# Nanobody recognition of a ring-cleavage dioxygenase domain: the glutamate strand and its surroundings

The most distinctive residue of this site is a glutamate on one of the target's β-strands, an acidic spot among mostly nonpolar and uncharged polar neighbors. The target is a bacterial intradiol ring-cleavage dioxygenase domain, from a family of enzymes that open the aromatic ring of catechol-type compounds. The binder is a nanobody, a single antibody domain that meets its target mainly through three loops, CDR1 to CDR3.

Everything below, structures and changes in binding alike, is a computational model's prediction and not an observation.

Target sequence: MGPFYKPGAPYRHSVGTGYLLFGTVKSAEDCSPIPAATVELWMTGPEGRYGDEWWATLFSAKNGTYYFTSHAPTEFGSRRPHIHIRVTAEGFKPMVTQHYPVKDAGEGQFDLILIPLAVLD

Starting nanobody sequence: QVQLQESGGGLVQPGGSLRLSCAASGSTSNLIAMGWYRQDPGKGRELVALIFEDGGLHYAGSVKGRFTISRDNAKNTVYLEMSSLKPEDTAVYYCNAKRFSGYSGTKRFWGQGTQVTVSS

The predicted pose of the binder on its target:
């Protein structure tokens, strides 16, 4: 896994307040929603360090939707904030991606598109 | 379609309280979240508070501890209890709903807005 990925993160929708990430987990084949997908998210804390406090596991809902909240993105001299995301679901290739919040936005919509294993043949 | 009707805005002195209400009607069965945004003239809308379908809550840092969002599922109505109001809370408050719409993904719906003015 990537150098900061940690399996078994706590099940929760929030690691902070200030930013909302939401969207739908969808199949790349037909854009149909994928329920019960495992979505793992990790990011640096306000001081720029990774740690268990900034890590979460959640599941997409029956209609494929998910939401996650964190501390607000900051432009104070730092690297641009980003949220790492790993998504898994039965019948789909695992995906790892990054979400970059728009500067000064309090929220972002970010759909998670998975490739079915059958399509990879 | 989701229709949103806000009420409860008005003029209040600093330190006072207001309760905003937002009633949802129409196609409300796939709502992901409902809540409140606010907007100063010349600025974009800023998130204030959301309540999610599973009961999860989210507040902007500037209102946490002073505002409380709640929902009455029987009435499809969301409330924002605002206390310890400050002049900085003066804004038009918009009800917002996020709904799952199949292949279109998530759609956002807005009310007409209600003015909150905090002034002596």
């Amino acid at each position: 896994m990537g150098p900061f990925y940690k399996p078994g993160a706590p099940y929760r929708h929030s690691v902070g307040t200030g930013y909302l990430l939401f969207g739908t987990v969808k199949s790349a084949e037909d854009c149909s929603p994928i329920p019960a997908a495992t979505v793992e998210l990790w990011m640096t804390g306000p001081e720029g360090r990774y740690g268990d406090e900034w890590w979460a596991t959640l599941f997409s809902a029956k209609n494929g939707t998910y939401y996650f909240t964190s501390h607000a993105p900051t432009e104070f001299g730092s690297r641009r904030p980003h949220i790492h995301i790993r998504v898994t679901a039965e019948g789909f290739k695992p995906m790892v991606t990054q979400h970059y919040p728009v500067k000064d936005a309090g929220e972002g919509q970010f759909d998670l598109i998975l490739i079915p294993l059958a399509v990879l043949d | 379609q989701v229709q949103l009707q806000e009420s409860g805005g008005g003029l209040v002195q600093p330190g006072g309280s207001l309760r905003l209400s937002c009633a949802a009607s129409g196609s409300t069965s796939n709502l992901i979240a409902m809540g409140w945004y606010r907007q100063d003239p010349g600025k974009g809308r800023e998130l204030v508070a959301l309540i999610f379908e599973d009961g999860g809550l989210h507040y902007a840092g500037s209102v946490k501890g002073r505002f409380t969002i709640s929902r009455d599922n029987a009435k499809n109505t969301v409330y924002l209890e605002m206390s310890s109001l400050k002049p900085e809370d003066t804004a038009v408050y918009y009800c917002n709903a996020k709904r799952f719409s199949g292949y279109s993904g998530t759609k956002r719906f807005w009310g007409q807005g209600t003015q909150v003015t905090v002034s002596s």

Residues are numbered sequentially along each chain, not by an antibody numbering scheme. The glutamate is Glu107 of the target. In the starting model, the binder's Lys98 and Arg108, both in CDR3, formed salt bridges with it, and the framework residue Tyr37 hydrogen-bonded to it. Elsewhere, the binder's Phe52 and Asp54 in CDR2 met the target's Tyr67, while Phe100 in CDR3 sat among the target's Thr24, Pro33, Asn63 and Thr65. Each candidate below was compared with the reference, meaning the best design up to that point.

## The CDR2 face: Leu20, Tyr67 and Thr69

The first candidate carried F52L, in CDR2. It was inferior to the reference by the score, so Phe52 was kept. In the reference, the Phe52 ring lay against the target's Leu20 and Tyr67. With leucine the model gave no reliable placement, so the new contacts cannot be read. Leucine is still greasy but smaller and not aromatic, which may be why it was a poor substitute beside a tyrosine and a leucine.

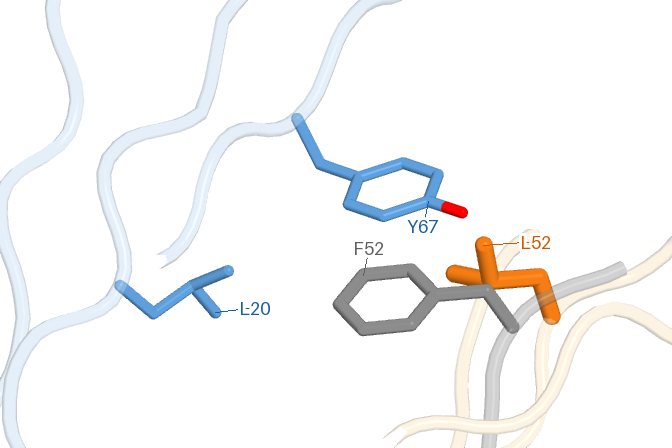
Close-up of F52L, with the old side chain in gray, the new one in orange, and the target's Leu20 and Tyr67 in blue. Throughout, dashed lines are the polar contacts of just the one model drawn; the description keeps to bonds found in a majority of the models.

The next candidate, H58F, changed another CDR2 residue. Its predicted binding was stronger, and it became the new reference. His58 had touched only the target's Thr69. Phe58 kept that contact and also reached Gly18, Tyr19 and Leu20. A plausible reason is that the larger, nonpolar ring covered more of this largely uncharged surface.

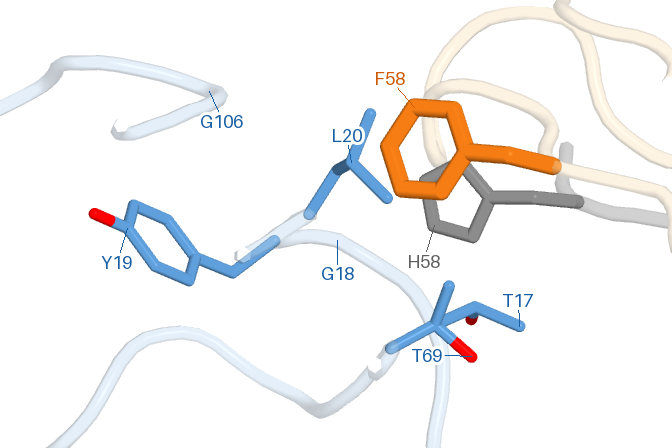
Close-up of H58F, with the target's Thr17, Gly18, Tyr19, Leu20, Thr69 and Gly106 drawn around it.

## The CDR3 strand contacts: Phe22 to Thr24, Thr65 and Gln109

T106I, in CDR3, was computed to be favorable and was carried forward, joining H58F in the reference. Thr106 had only grazed the target's Thr24, Thr65 and Gln109. Ile106 nestled against Phe22, Gly23, Thr24 and Thr65, and its backbone hydrogen-bonded to Gln109. The gain probably came in part from isoleucine's greater nonpolar bulk, which suits a neighbor such as Phe22.

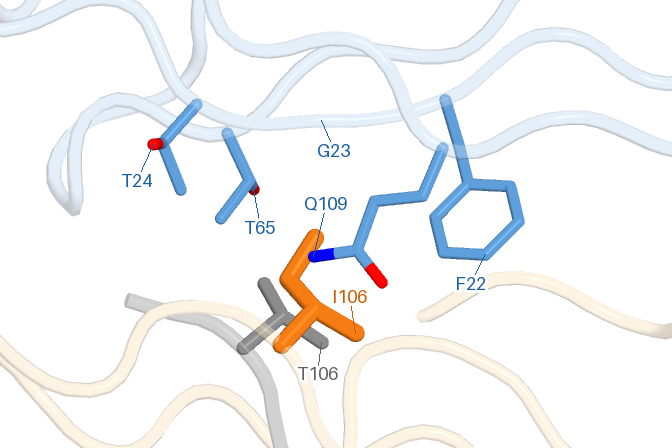
Close-up of T106I, with the target's Phe22, Gly23, Thr24, Thr65 and Gln109.

S104V, two positions earlier in the same loop, left predicted binding essentially unchanged, and the reference stood. Neither Ser104 nor Val104 held a lasting contact with the target. Swapping a small polar side chain for a nonpolar one probably mattered little because the position did not take part in the interface.

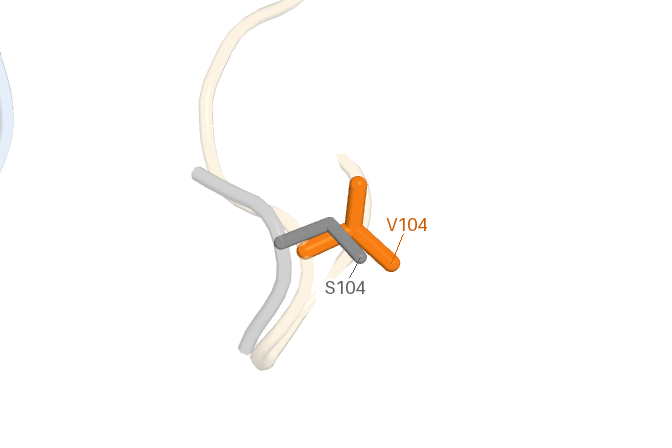
Close-up of S104V, where no target residue is close enough to be drawn.

## CDR2 and CDR1 revisited: Thr17 and Thr69

F58H restored the original histidine, this time alongside Ile106. It scored on a par with the reference, so Phe58 stayed. In this comparison Phe58 rested on the target's Thr17 and Thr69. His58 touched the same two residues and added a hydrogen bond to Thr69, while the binder's Leu47 lost its contact with the target's Leu20. The polar gain may have offset the nonpolar loss. The result also tempers the earlier one: phenylalanine's advantage over histidine was not reproduced once Ile106 was present.

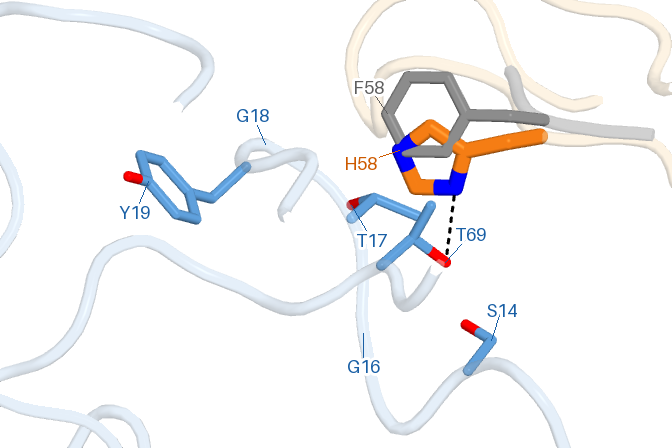
Close-up of F58H, with the target's Ser14, Gly16, Thr17, Gly18, Tyr19 and Thr69.

N30G, in CDR1, was neither favorable nor unfavorable by the score, and Asn30 was retained. Neither residue made a steady contact with the target. Removing the side chain therefore took nothing visible from the interface, which fits the flat result.

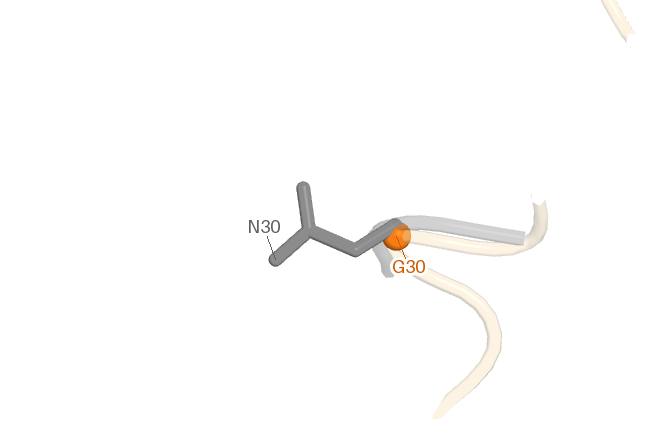
Close-up of N30G, where no target residue is close enough to be drawn.

## The CDR3 loop and the Glu107 corner

Y103W exchanged one aromatic CDR3 residue for a larger one. The model expected no real change in affinity, and the reference was kept. Tyr103 had leaned on the target's Cys31, whereas Trp103 found no lasting partner. Since losing that contact cost nothing noticeable, it was probably a minor part of the interface.

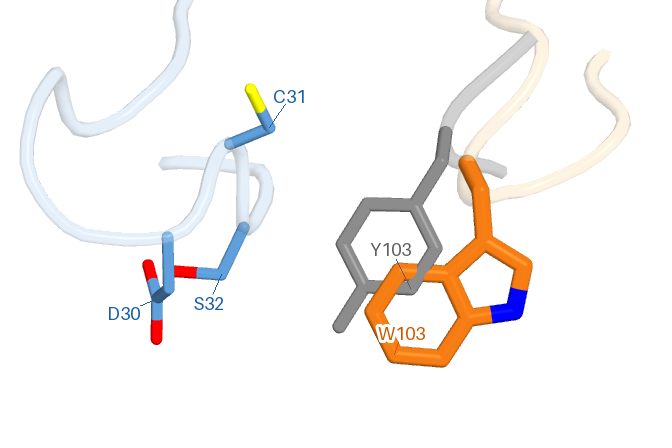
Close-up of Y103W, with the target's Asp30, Cys31 and Ser32.

K107R, which kept the positive charge in CDR3, also matched the reference by the score and was not adopted. Neither Lys107 nor Arg107 settled against the target. A like-for-like charge at a position without a steady contact would be expected to have little effect.

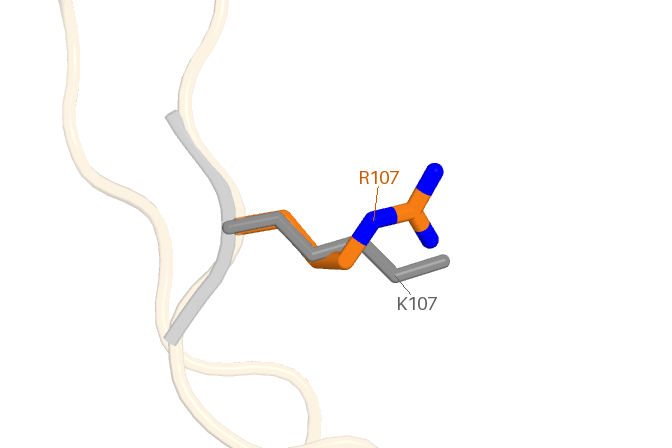
Close-up of K107R, where no target residue is close enough to be drawn.

R108N, one residue along, was expected to enhance affinity, and it entered the reference. On its face this is surprising. Arg108 had rested on the target's Phe22 and formed a salt bridge with Glu107, while Asn108 had no steady contact at all. Elsewhere, the binder's Leu47 came to lie against Glu107, and the backbone of its Tyr59 hydrogen-bonded to the target's Thr17. One possible reading is that Arg108 was dispensable because Lys98 already supplied a positive charge to Glu107. That would explain a tolerated loss better than a gain, and the contacts do not fully account for the improvement.

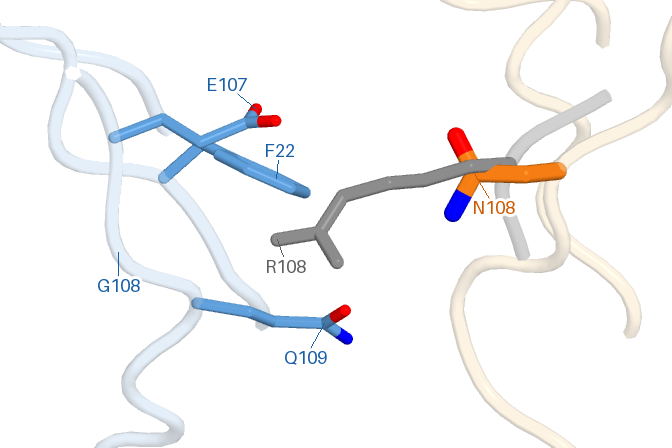
Close-up of R108N, with the target's Phe22, Glu107, Gly108 and Gln109.

K98S altered that remaining basic partner of Glu107. Predicted binding was far weaker, and Lys98 was kept. Lys98 had both rested on the target's Phe22 and formed a salt bridge with Glu107. With serine, the model could not place the interface with confidence, so no replacement contacts can be described. Serine is short and uncharged and cannot form a salt bridge with the glutamate, which likely accounts for much of the large loss.

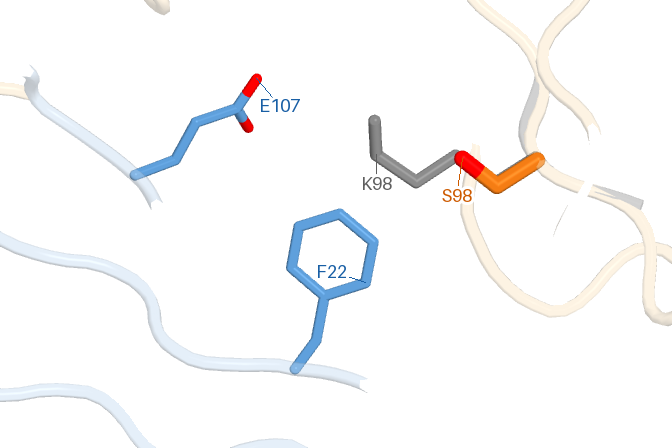
Close-up of K98S, with the target's Phe22 and Glu107.

Y103G returned to the CDR3 residue beside Cys31 and removed its side chain altogether. The score barely distinguished it from the reference, which remained in place. Tyr103's contact with the target's Cys31 disappeared and nothing replaced it. As with tryptophan, this suggests that the contact contributed little to predicted binding.

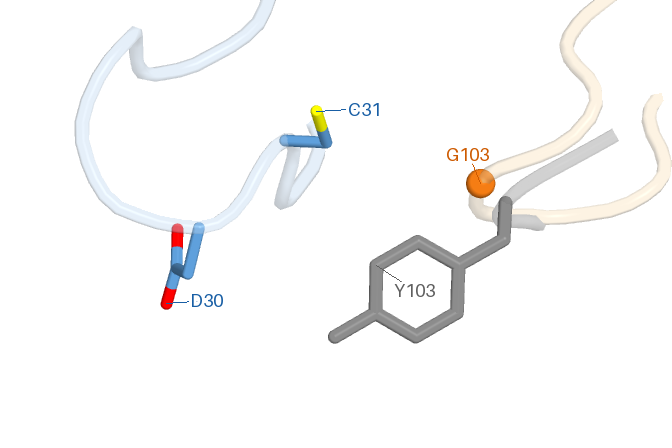
Close-up of Y103G, with the target's Asp30 and Cys31.

I106Y placed a polar aromatic residue where Ile106 sat. It was computed to be unfavorable, and isoleucine was retained. Tyr106 still lay against the target's Phe22, Gly23 and Thr65, and its side chain gained a hydrogen bond to the backbone of Gly23. However, it lost Thr24. Nearby, the binder's Lys98 no longer rested on Phe22, and its Phe100 lost Pro33. The larger side chain may have disturbed these neighbors, at a cost the new hydrogen bond did not repay.

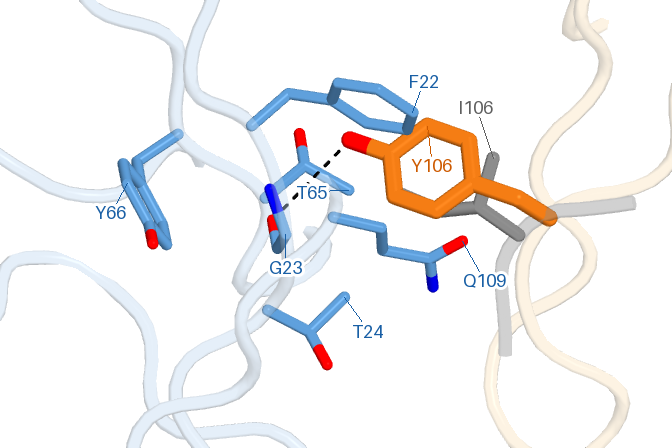
Close-up of I106Y, with the target's Phe22, Gly23, Thr24, Thr65, Tyr66 and Gln109.

Y103M tried a flexible, nonpolar side chain at the Cys31 contact. Predicted binding held level, and the reference did not change. Met103 gave up Cys31 and only brushed the target's Asp30. This again fits a position where the identity of the side chain has little influence.

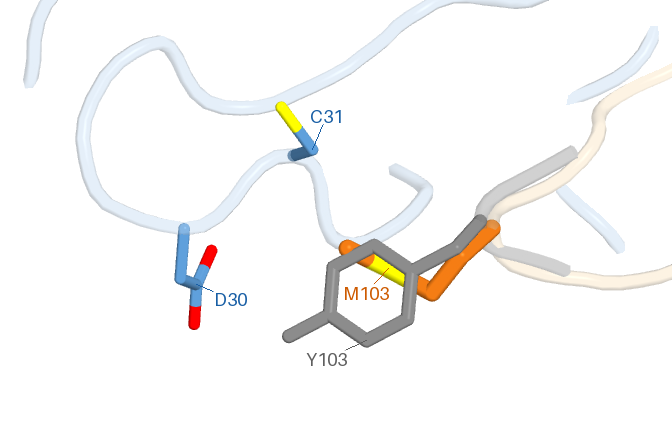
Close-up of Y103M, with the target's Asp30 and Cys31.

## The CDR2 face again: Leu20 and Tyr67

F52S put a small polar residue in place of the CDR2 phenylalanine. It was far inferior by the score, and Phe52 stayed. The phenylalanine's contacts with the target's Leu20 and Tyr67 had no dependable counterpart, because the model was unsure of the new arrangement. Serine offers neither an aromatic ring nor much nonpolar surface, a likely reason for the severe loss.

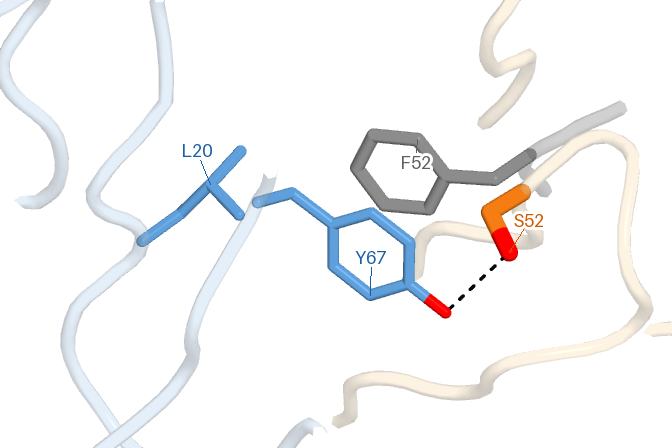
Close-up of F52S, with the target's Leu20 and Tyr67.

G56W introduced a large aromatic side chain at a CDR2 glycine. The mutation was expected to reduce affinity greatly, and it was not carried forward. Gly56 had only skimmed the target's Tyr67, and the model proposed no trustworthy position for Trp56. The likeliest explanation is size: there may have been too little room for tryptophan where glycine had sat close to the target.

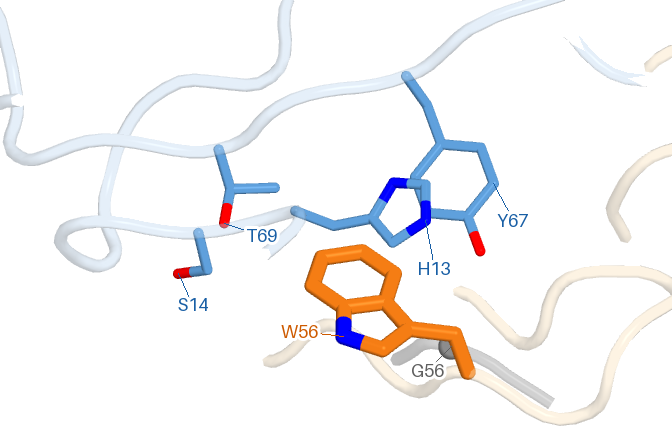
Close-up of G56W, with the target's His13, Ser14, Tyr67 and Thr69.

## The final interface

The best design overall was the R108N candidate, which combined H58F + T106I + R108N. Its predicted binding was far stronger than that of the starting nanobody, and its modelled interface was confident.

Final nanobody sequence: QVQLQESGGGLVQPGGSLRLSCAASGSTSNLIAMGWYRQDPGKGRELVALIFEDGGLFYAGSVKGRFTISRDNAKNTVYLEMSSLKPEDTAVYYCNAKRFSGYSGIKNFWGQGTQVTVSS

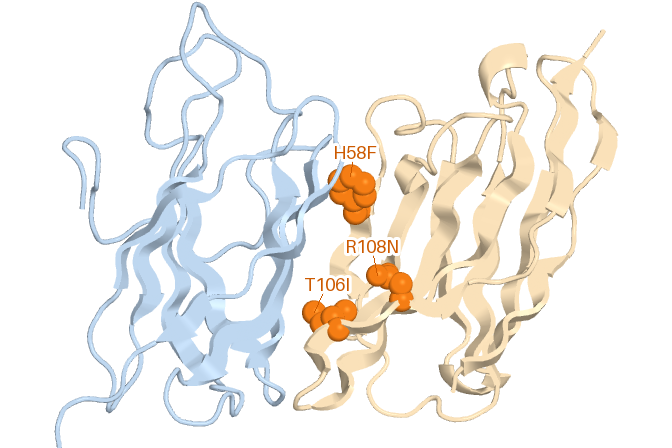
The whole final complex, with the target in pale blue, the binder in pale orange, and the side chains that differ from the start shown as orange spheres.

## What this target wants from a binder

The predictions favor a positive charge facing the target's Glu107, supplied by the binder's Lys98; an uncharged serine there was strongly unfavorable. A second basic residue was not needed at position 108, where asparagine scored better than arginine, though the reason remains unclear.

They also favor a large aromatic side chain at position 52, against the target's Leu20 and Tyr67. Leucine was worse there and serine much worse. At position 106, isoleucine suited the surface around Phe22, Gly23, Thr24 and Thr65 better than either threonine or tyrosine, so nonpolar bulk appears useful, but a larger polar ring does not. Phenylalanine at position 58 is a reasonable choice, held with less certainty, since histidine matched it once Ile106 was in place.

Bulk is best avoided at position 56, where tryptophan was predicted to be very damaging to binding. Position 103 accepted tryptophan, glycine and methionine without a clear change, and the single mutations tried at positions 30, 104 and 107 were similarly neutral. Tyr37, Asp54 and Phe100 also touched the target in the final model, but they were never varied, so their importance remains untested.